# Ranking antibody variants against an HPt domain-containing protein

The starting design is an antibody Fv that sits across a mostly helical surface of its target, an HPt domain-containing protein from Acidobacteriota.

Target: MAGLLPVLDPRPLQDLLDMGAEPGLVQELIGLLKEDVPPRILTLEKALGAADEGLSVQEAHQLKGATANLGLQRFADLAGRIEEGAREGRWEEARELVEALPAAYSEALAALLAAFPES

Starting design: VH: EVQLVQSGAEVKKPGASVKVSCKASGYTFTNYTMHWVRQAPGQGLEWIGGIFLRRQQSYYRRKFQGRVTMTADTSTSTVYMELSSLRSEDTAVYYCARGLDVSQGFKRKVDYWGQGTLVTVSS VL: DVQVTQSPSSLSASVGDRVTITCRSSQSISPYDHSYTFSWYLHKPGKAPQLLIYDNSFRASGVPDRFSGSGSGTDFTLTISSLQPEDFATYYCLQILLLLPTFGQGTKVEIK

Predicted complex (target, then binder):
């Protein structure tokens, strides 16, 4: 299922541009993602290692929301599966999935920058 | 408690401009977007545009591009919408509404609304 | 531009009736795509719109259990399980794609 999802659906950001947003707004949203996602992955990894359900669910949920909003469907699906695993106490599964998040993030960011390059 | 308080009713002639204010309180102003929505008599709700308050970046529905400007003053937590070259069909109640929370995973809800500002355009 | 089509445009119902209102997005997406969500609003003359349902199915704080939202893909539904006198109003759906909201045309619910 996840392998059928695009890395990036460009519609959320493209539609914003079509409504007259300057390219700088899109770059600002990408910048906010770059500030938010990497440290949140680290916090999630630590929370999963400690089997801290509350923090694990919260961090995975926020990763899912931020990336889904920007059209990053593949990353968001992975974060959602980690959230579900943590909520159901499937710690080994969630810990294995979180190991894939940094590579999924690199893939997602590369797709964003290719679709919406800085000038 | 979250509140959005708008400026009072306005009566304008065709060709003039109107500037409506929306003062926010009870939350961290720059963590959200703000939308402007209007309802003309007998019509439904119509989104005009929004402002991304962290960078004060505005974006508008194409129908309004060139006539609308949305700005903010973060020191007073106030958003402004200015609509120029007014026509009789711009007669409407104008609402501000709090939008996306950019600090918490970009939460997607438009939850709090101002009380509305009636703008009447008549010759 | 995305268009959101809401139906019916109006209906008449009695207190206690089950009422169903539907919105359809012109934007075609996979059912596994979560890039946009729907919200539902109640709007009475002279008052600000009131959020009932967000993120497709979650009730806003203080909203009674008789209001529920459901749907996926392009079709989303608001259900009022047992209509009350205070529920006659105009109802709007709102599609939210990132920073871009799009309203349906509205459904006027009139009490017989």
């Amino acid at each position: 299922m996840a392998g059928l999802l695009p890395v990036l659906d460009p519609r959320p950001l493209q539609d914003l541009l079509d409504m007259g947003a300057e390219p700088g707004l899109v770059q600002e949203l990408i910048g906010l993602l770059k500030e938010d996602v990497p440290p949140r992955i680290l916090t999630l990894e630590k929370a999963l290692g400690a089997a801290d359900e509350g923090l694990s669910v919260q961090e995975a949920h926020q990763l899912k929301g931020a990336t889904a909003n920007l059209g990053l469907q593949r990353f968001a699906d992975l974060a959602g599966r980690i959230e579900e695993g943590a909520r159901e106490g499937r710690w080994e599964e969630a810990r294995e999935l979180v190991e894939a998040l940094p590579a999924a993030y690199s893939e997602a960011l590369a797709a964003l920058l290719a679709a919406f390059p800085e000038s | 408690e979250v509140q959005l308080v708008q400026s009072g009713a306005e009566v304008k002639k065709p060709g003039a401009s109107v500037k409506v204010s929306c003062k926010a309180s009870g939350y961290t102003f720059t963590n959200y977007t703000m939308h402007w929505v209007r309802q003309a008599p007998g019509q439904g709700l119509e989104w005009i545009g929004g402002i991304f308050l962290r960078r004060q970046q505005s974006y508008y529905r194409r129908k309004f591009q060139g006539r609308v400007t949305m700005t903010a003053d973060t020191s007073t937590s106030t958003v402004y919408m200015e609509l120029s070259s007014l026509r009789s069909e711009d007669t409407a109640v104008y609402y501000c509404a709090r939008g996306l929370d950019v600090s918490q995973g970009f939460k997607r809800k438009v939850d709090y609304w101002g009380q509305g500002t009636l703008v009447t355009v008549s010759s | 531009d995305v268009q959101v089509t809401q139906s019916p445009s109006s209906l008449s119902a009695s207190v206690g009736d089950r009422v169903t209102i539907t919105c359809r997005s012109s934007q075609s997406i996979s059912p596994y795509d979560h890039s946009y969500t729907f919200s539902w609003y109640l709007h009475k003359p002279g008052k600000a719109p009131q959020l009932l349902i967000y993120d497709n199915s979650f009730r806003a704080s203080g909203v009674p259990d008789r209001f529920s939202g459901s749907g996926s893909g392009t079709d989303f539904t608001l259900t009022i399980s047992s209509l009350q006198p205070e529920d006659f109003a105009t109802y709007y759906c709102l599609q939210i794609l990132l920073l871009l909201p799009t309203f349906g045309q509205g459904t006027k619910v009139e009490i017989k």

All structures and binding outcomes here are computed rather than measured. HC and LC mark the antibody's heavy and light chains, each numbered sequentially.

HC Phe52 lies against target Leu25 and Leu29, and HC Phe106 against target Leu32 and Ala66. A run of leucines, LC 97 to 100, covers a patch that includes target Pro12, Leu16, Met19 and Leu70. Among the polar contacts, HC Arg55 pairs with target Glu28, and HC Arg108 hydrogen-bonds to target Asn69. Each design is compared with its parent, the best design so far.

## 1. HC Arg55Glu and HC Ser103Thr

With these substitutions, the predicted interface is neither stronger nor weaker. HC Glu55 replaces the salt bridge to target Glu28 with neighboring negative charges, while HC 103 has no steady contact either way. The bridge seems dispensable, though the threonine could mask a cost. The parent stays.

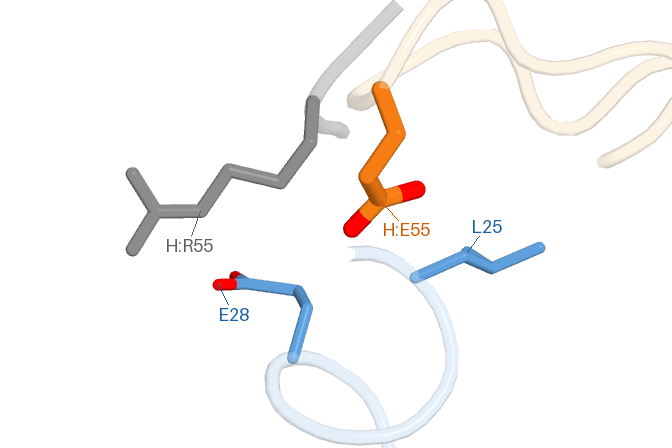
HC Arg55Glu, with the old side chain gray, the new one orange, and target Leu25 and Glu28 blue. In every panel, a dashed line is a polar contact in that particular model; only those that persist from model to model count as bonds in the text.

## 2. LC Leu97Tyr

Carrying LC Leu97Tyr, the antibody is predicted to attach more firmly. Both side chains rest on target Pro12 from CDR-L3. Aromatic rings often stack well against proline, which may explain the gain. This becomes the parent.

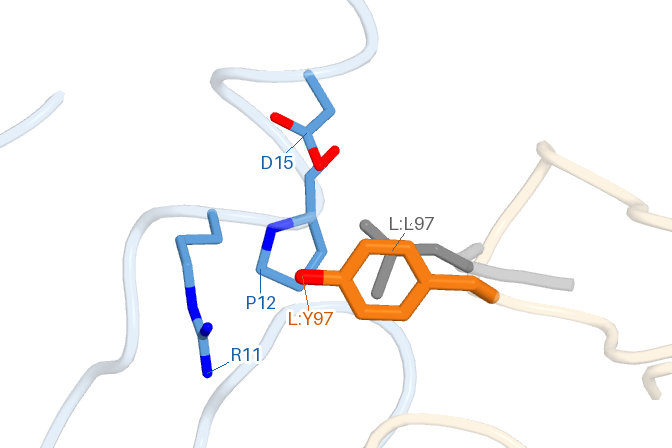
LC Leu97Tyr with target Arg11, Pro12 and Asp15.

## 3. HC Arg55Tyr

This substitution does essentially nothing to predicted binding. The CDR-H2 tyrosine gives up the salt bridge to target Glu28 and lies along target Leu25, Glu28 and Leu32. HC Arg54 also loses its bridge to that glutamate, while HC Arg62 gains one to target Asp18. The exchanges may cancel, and the parent stays.

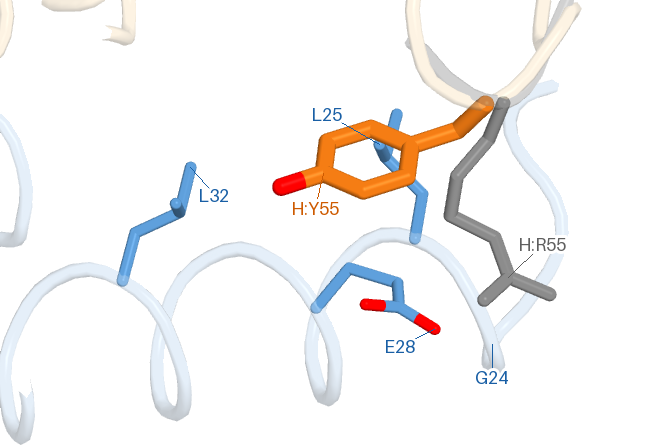
HC Arg55Tyr with target Gly24, Leu25, Glu28 and Leu32.

## 4. HC Phe106Asn and LC Asp55Ser

The predicted change in binding is a large decrease. In CDR-H3, HC Phe106 contacts target Leu29, Leu32, Leu33 and Ala66, and its backbone bonds to target Asn69. Asparagine loses the leucines and that bond, hydrogen-bonding to target Gln62 instead. In CDR-L2, serine loses the aspartate's hydrogen bond to target His61. Either substitution could be responsible, and neither is kept.

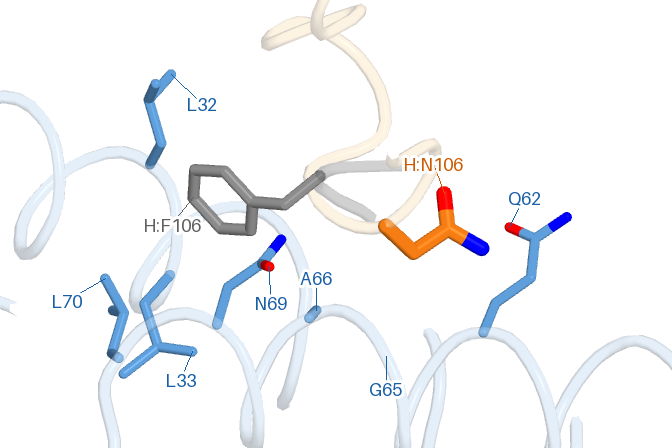
HC Phe106Asn with target residues including Leu32, Leu33, Gln62 and Asn69.

## 5. LC His34Asp

This design's affinity is estimated to be lower than the parent's. The CDR-L1 histidine only grazes target Ala68, whereas aspartate forms a salt bridge with target Lys64. Elsewhere, contacts disappear, including HC Phe106 with target Leu33. The new bridge may not repay those losses and the cost of stripping water from the charges. Histidine stays.

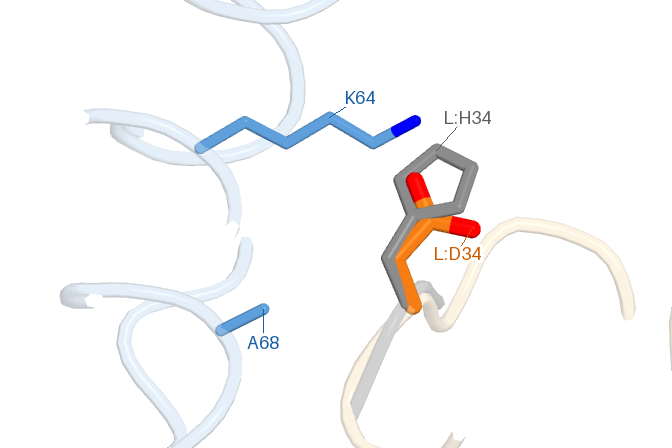
LC His34Asp with target Lys64 and Ala68.

## 6. HC Phe52Tyr

HC Phe52Tyr appears to have no effect on modelled binding. The CDR-H2 ring keeps its place against target Leu25, Glu28 and Leu29 and adds a hydrogen bond to the glutamate. That bond may merely replace one with water. The parent stays.

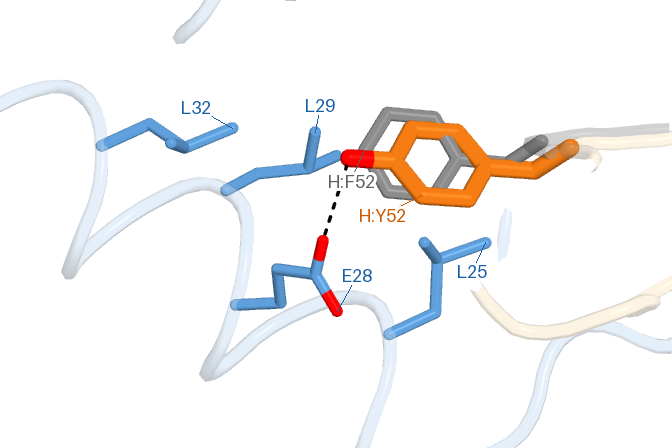
HC Phe52Tyr with target Leu25, Glu28, Leu29 and Leu32.

## 7. HC Gln56Val and HC Ser58Gly

Under this pair, the interface is predicted to become stronger. HC 56 has no steady target contact before or after, and HC 58 only brushes the target near Gly20, so direct contacts don't explain the gain. HC Arg55 now reaches target Leu25 and HC Phe106 reaches target Leu70, perhaps because the loops settle differently. Both substitutions enter the parent, with their separate effects unknown.

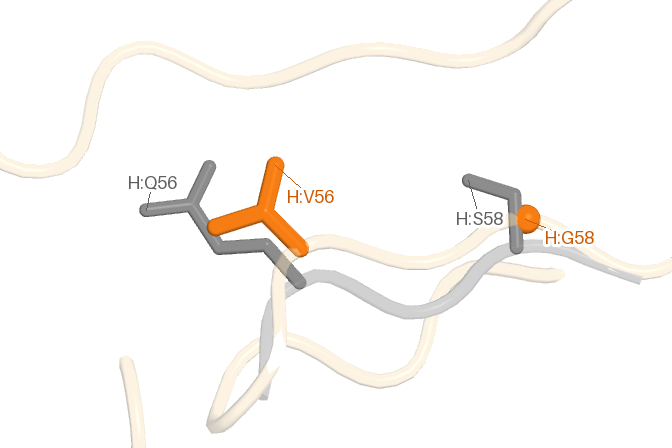
HC Gln56Val and HC Ser58Gly, with no target residue close enough to draw.

## 8. HC Phe52Tyr

Carrying this substitution, the updated parent is expected to attach about as firmly as without it. Tyrosine again hydrogen-bonds to target Glu28, while HC Arg54 loses its salt bridge there, possibly trading one polar contact for another. Phenylalanine stays.

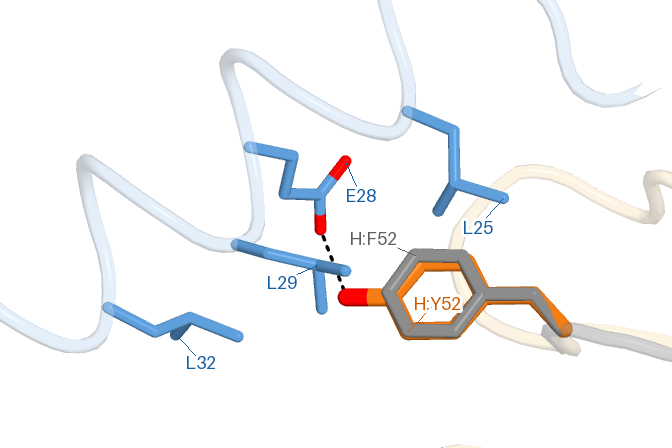
HC Phe52Tyr beside target Leu25, Glu28, Leu29 and Leu32.

## 9. LC Ser30Phe

Relative to the parent, this does essentially nothing to computed binding. The CDR-L1 serine scarcely reaches target Leu5, while phenylalanine lies against target Leu5, Pro6 and Asp9. However, LC Tyr32 loses that same leucine, so the new ring may mostly take over its neighbor's job. It is not kept.

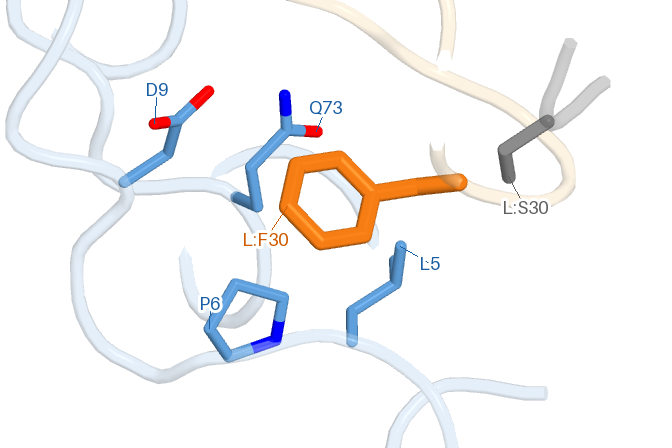
LC Ser30Phe with target Leu5, Pro6, Asp9 and Gln73.

## 10. HC Gly58Ser and LC Phe58Asn

The predicted binding change for this pair is negligible. The restored HC serine has no steady contact, and LC Asn58 loses the ring's contact with target His61. HC Gln57 loses hydrogen bonds to the target backbone, while LC Tyr97 gains one to target Asp15. Neither replaced residue looks essential, though opposing effects could be hidden. The parent stays.

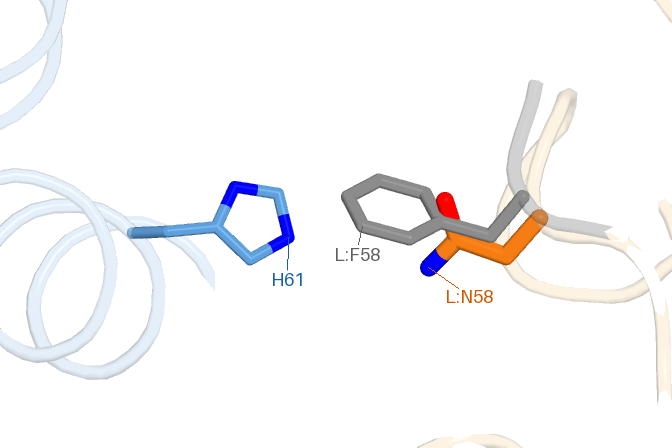
LC Phe58Asn with target His61.

## 11. LC Tyr32Met

The estimated affinity is close to the parent's. Methionine keeps the CDR-L1 contact with target Leu5 and adds target Met1 and Asp77. As in design 9, covering more of the target's N-terminus seems to earn little, perhaps because that segment is flexible. Tyrosine stays.

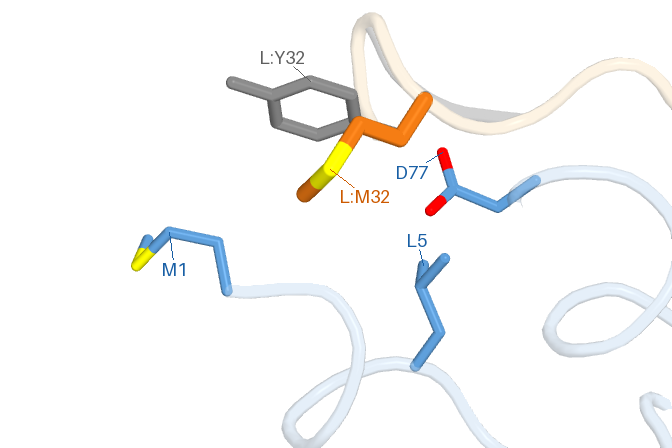
LC Tyr32Met with target Met1, Leu5 and Asp77.

## 12. LC Asp55Gln

LC Asp55Gln appears to impair predicted binding severely. Glutamine still hydrogen-bonds to target His61, but it is longer and uncharged. Meanwhile, HC Phe106 loses target Leu33 and its backbone bond to target Asn69. Aspartate's charge or exact shape may help seat the antibody, which would also fit design 4. The substitution is dropped.

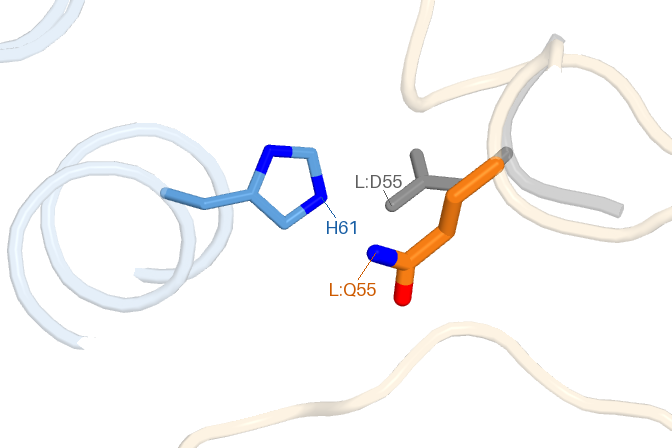
LC Asp55Gln with target His61.

## 13. HC Phe106Leu

With leucine here, the modelled interface is neither stronger nor weaker. It keeps target Leu70 and the backbone bond to target Asn69, but gives up target Leu29, Leu32, Leu33 and Ala66. The ring's broad coverage therefore seems optional, a reason not to blame design 4 on its loss alone. The parent stays.

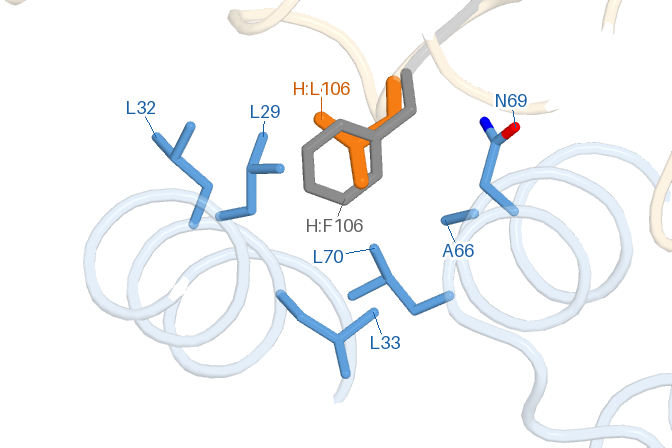
HC Phe106Leu with target Leu29, Leu32, Leu33, Ala66, Asn69 and Leu70.

## 14. LC Pro101Leu

Carrying LC Pro101Leu, the antibody is expected to attach more firmly. Neither residue makes steady target contact, so the effect is probably indirect. Removing proline's backbone constraint may let CDR-L3 adjust, and LC Tyr97 does gain a hydrogen bond to target Asp15. That bond also appears in design 10 without a net gain, so it is an uncertain explanation. This becomes the parent.

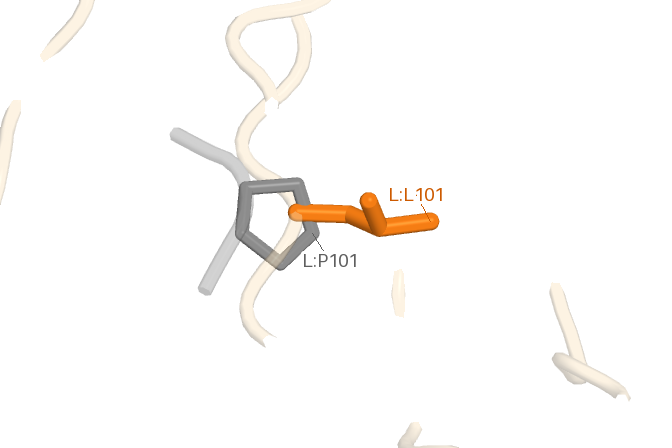
LC Pro101Leu, with no target residue near enough to show.

## 15. HC Phe52Met

This substitution leaves predicted binding essentially unchanged. Methionine reaches target Leu25, Glu28 and Leu29 just as phenylalanine does, suggesting that hydrophobic reach matters more here than aromaticity. The parent stays.

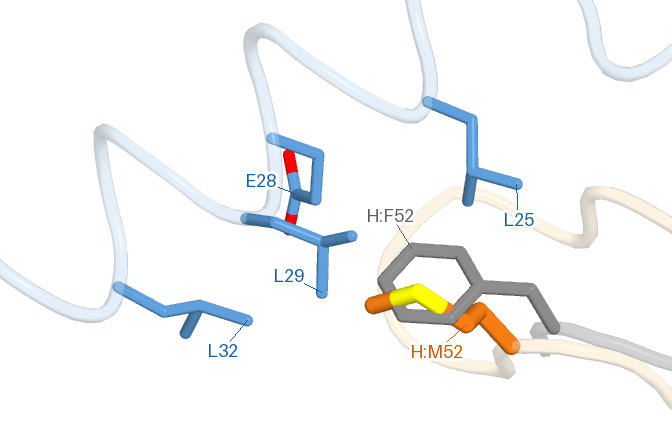
HC Phe52Met with target Leu25, Glu28, Leu29 and Leu32.

## 16. HC Phe52Val and LC His34Tyr

The computed change in binding is a decrease. The shorter valine keeps target Leu25 but loses target Glu28 and Leu29. LC Tyr34 only skims target Lys64 and Ala68, where the parent's histidine rests against the lysine. Both sites lose contact, so the cost cannot be assigned to either. Neither substitution is kept.

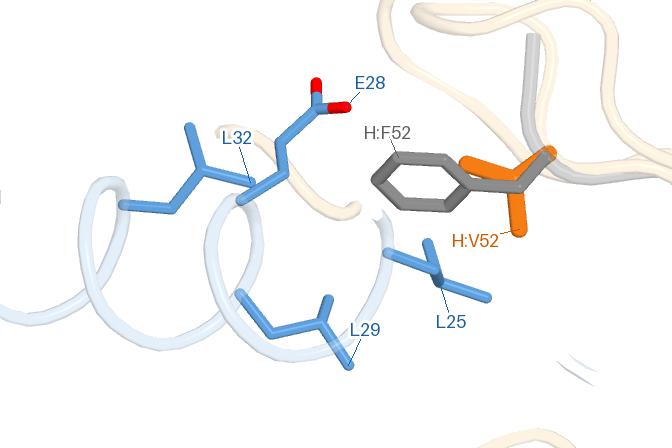
HC Phe52Val with target Leu25, Glu28, Leu29 and Leu32.

## What this target wants from a binder

Design 14 is the best overall, with a confidently modelled interface and predicted binding far better than the start's. It carries HC Gln56Val, HC Ser58Gly, LC Leu97Tyr and LC Pro101Leu.

Final design: VH: EVQLVQSGAEVKKPGASVKVSCKASGYTFTNYTMHWVRQAPGQGLEWIGGIFLRRVQGYYRRKFQGRVTMTADTSTSTVYMELSSLRSEDTAVYYCARGLDVSQGFKRKVDYWGQGTLVTVSS VL: DVQVTQSPSSLSASVGDRVTITCRSSQSISPYDHSYTFSWYLHKPGKAPQLLIYDNSFRASGVPDRFSGSGSGTDFTLTISSLQPEDFATYYCLQIYLLLLTFGQGTKVEIK

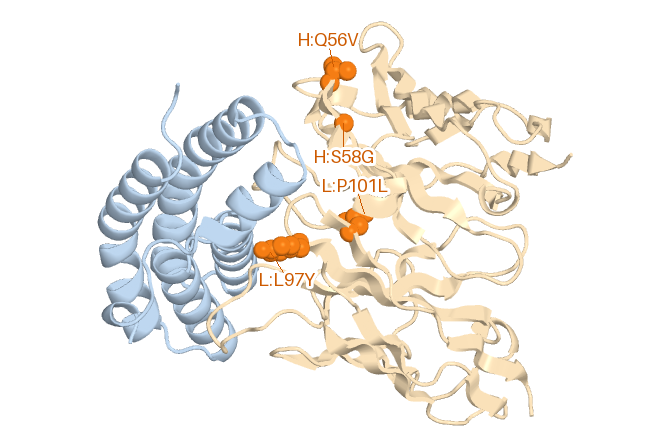
The final complex, with the target pale blue, the antibody pale orange, and side chains that differ from the start as orange spheres.

The predictions favor hydrophobic coverage of the target's helices. That means phenylalanine, tyrosine or methionine at HC 52 against target Leu25 and Leu29, and phenylalanine or leucine at HC 106, with its backbone bonded to target Asn69. Tyrosine beats leucine at LC 97 over target Pro12. The leucines at LC 98 to 100 and HC Arg108 also line the interface, though no design varies them.

Among polar residues, the clearest predicted preference is for aspartate at LC 55, facing target His61, whereas HC 55 is tolerant. Positions with little direct contact matter too: leucine is favored at LC 101, as is the pairing of HC Val56 with HC Gly58.

The predictions argue against glutamine at LC 55, aspartate at LC 34, HC Asn106 combined with LC Ser55, and HC Val52 combined with LC Tyr34. They give no clear reward for an extra hydrogen bond to target Glu28 or for more contact with the target's N-terminus.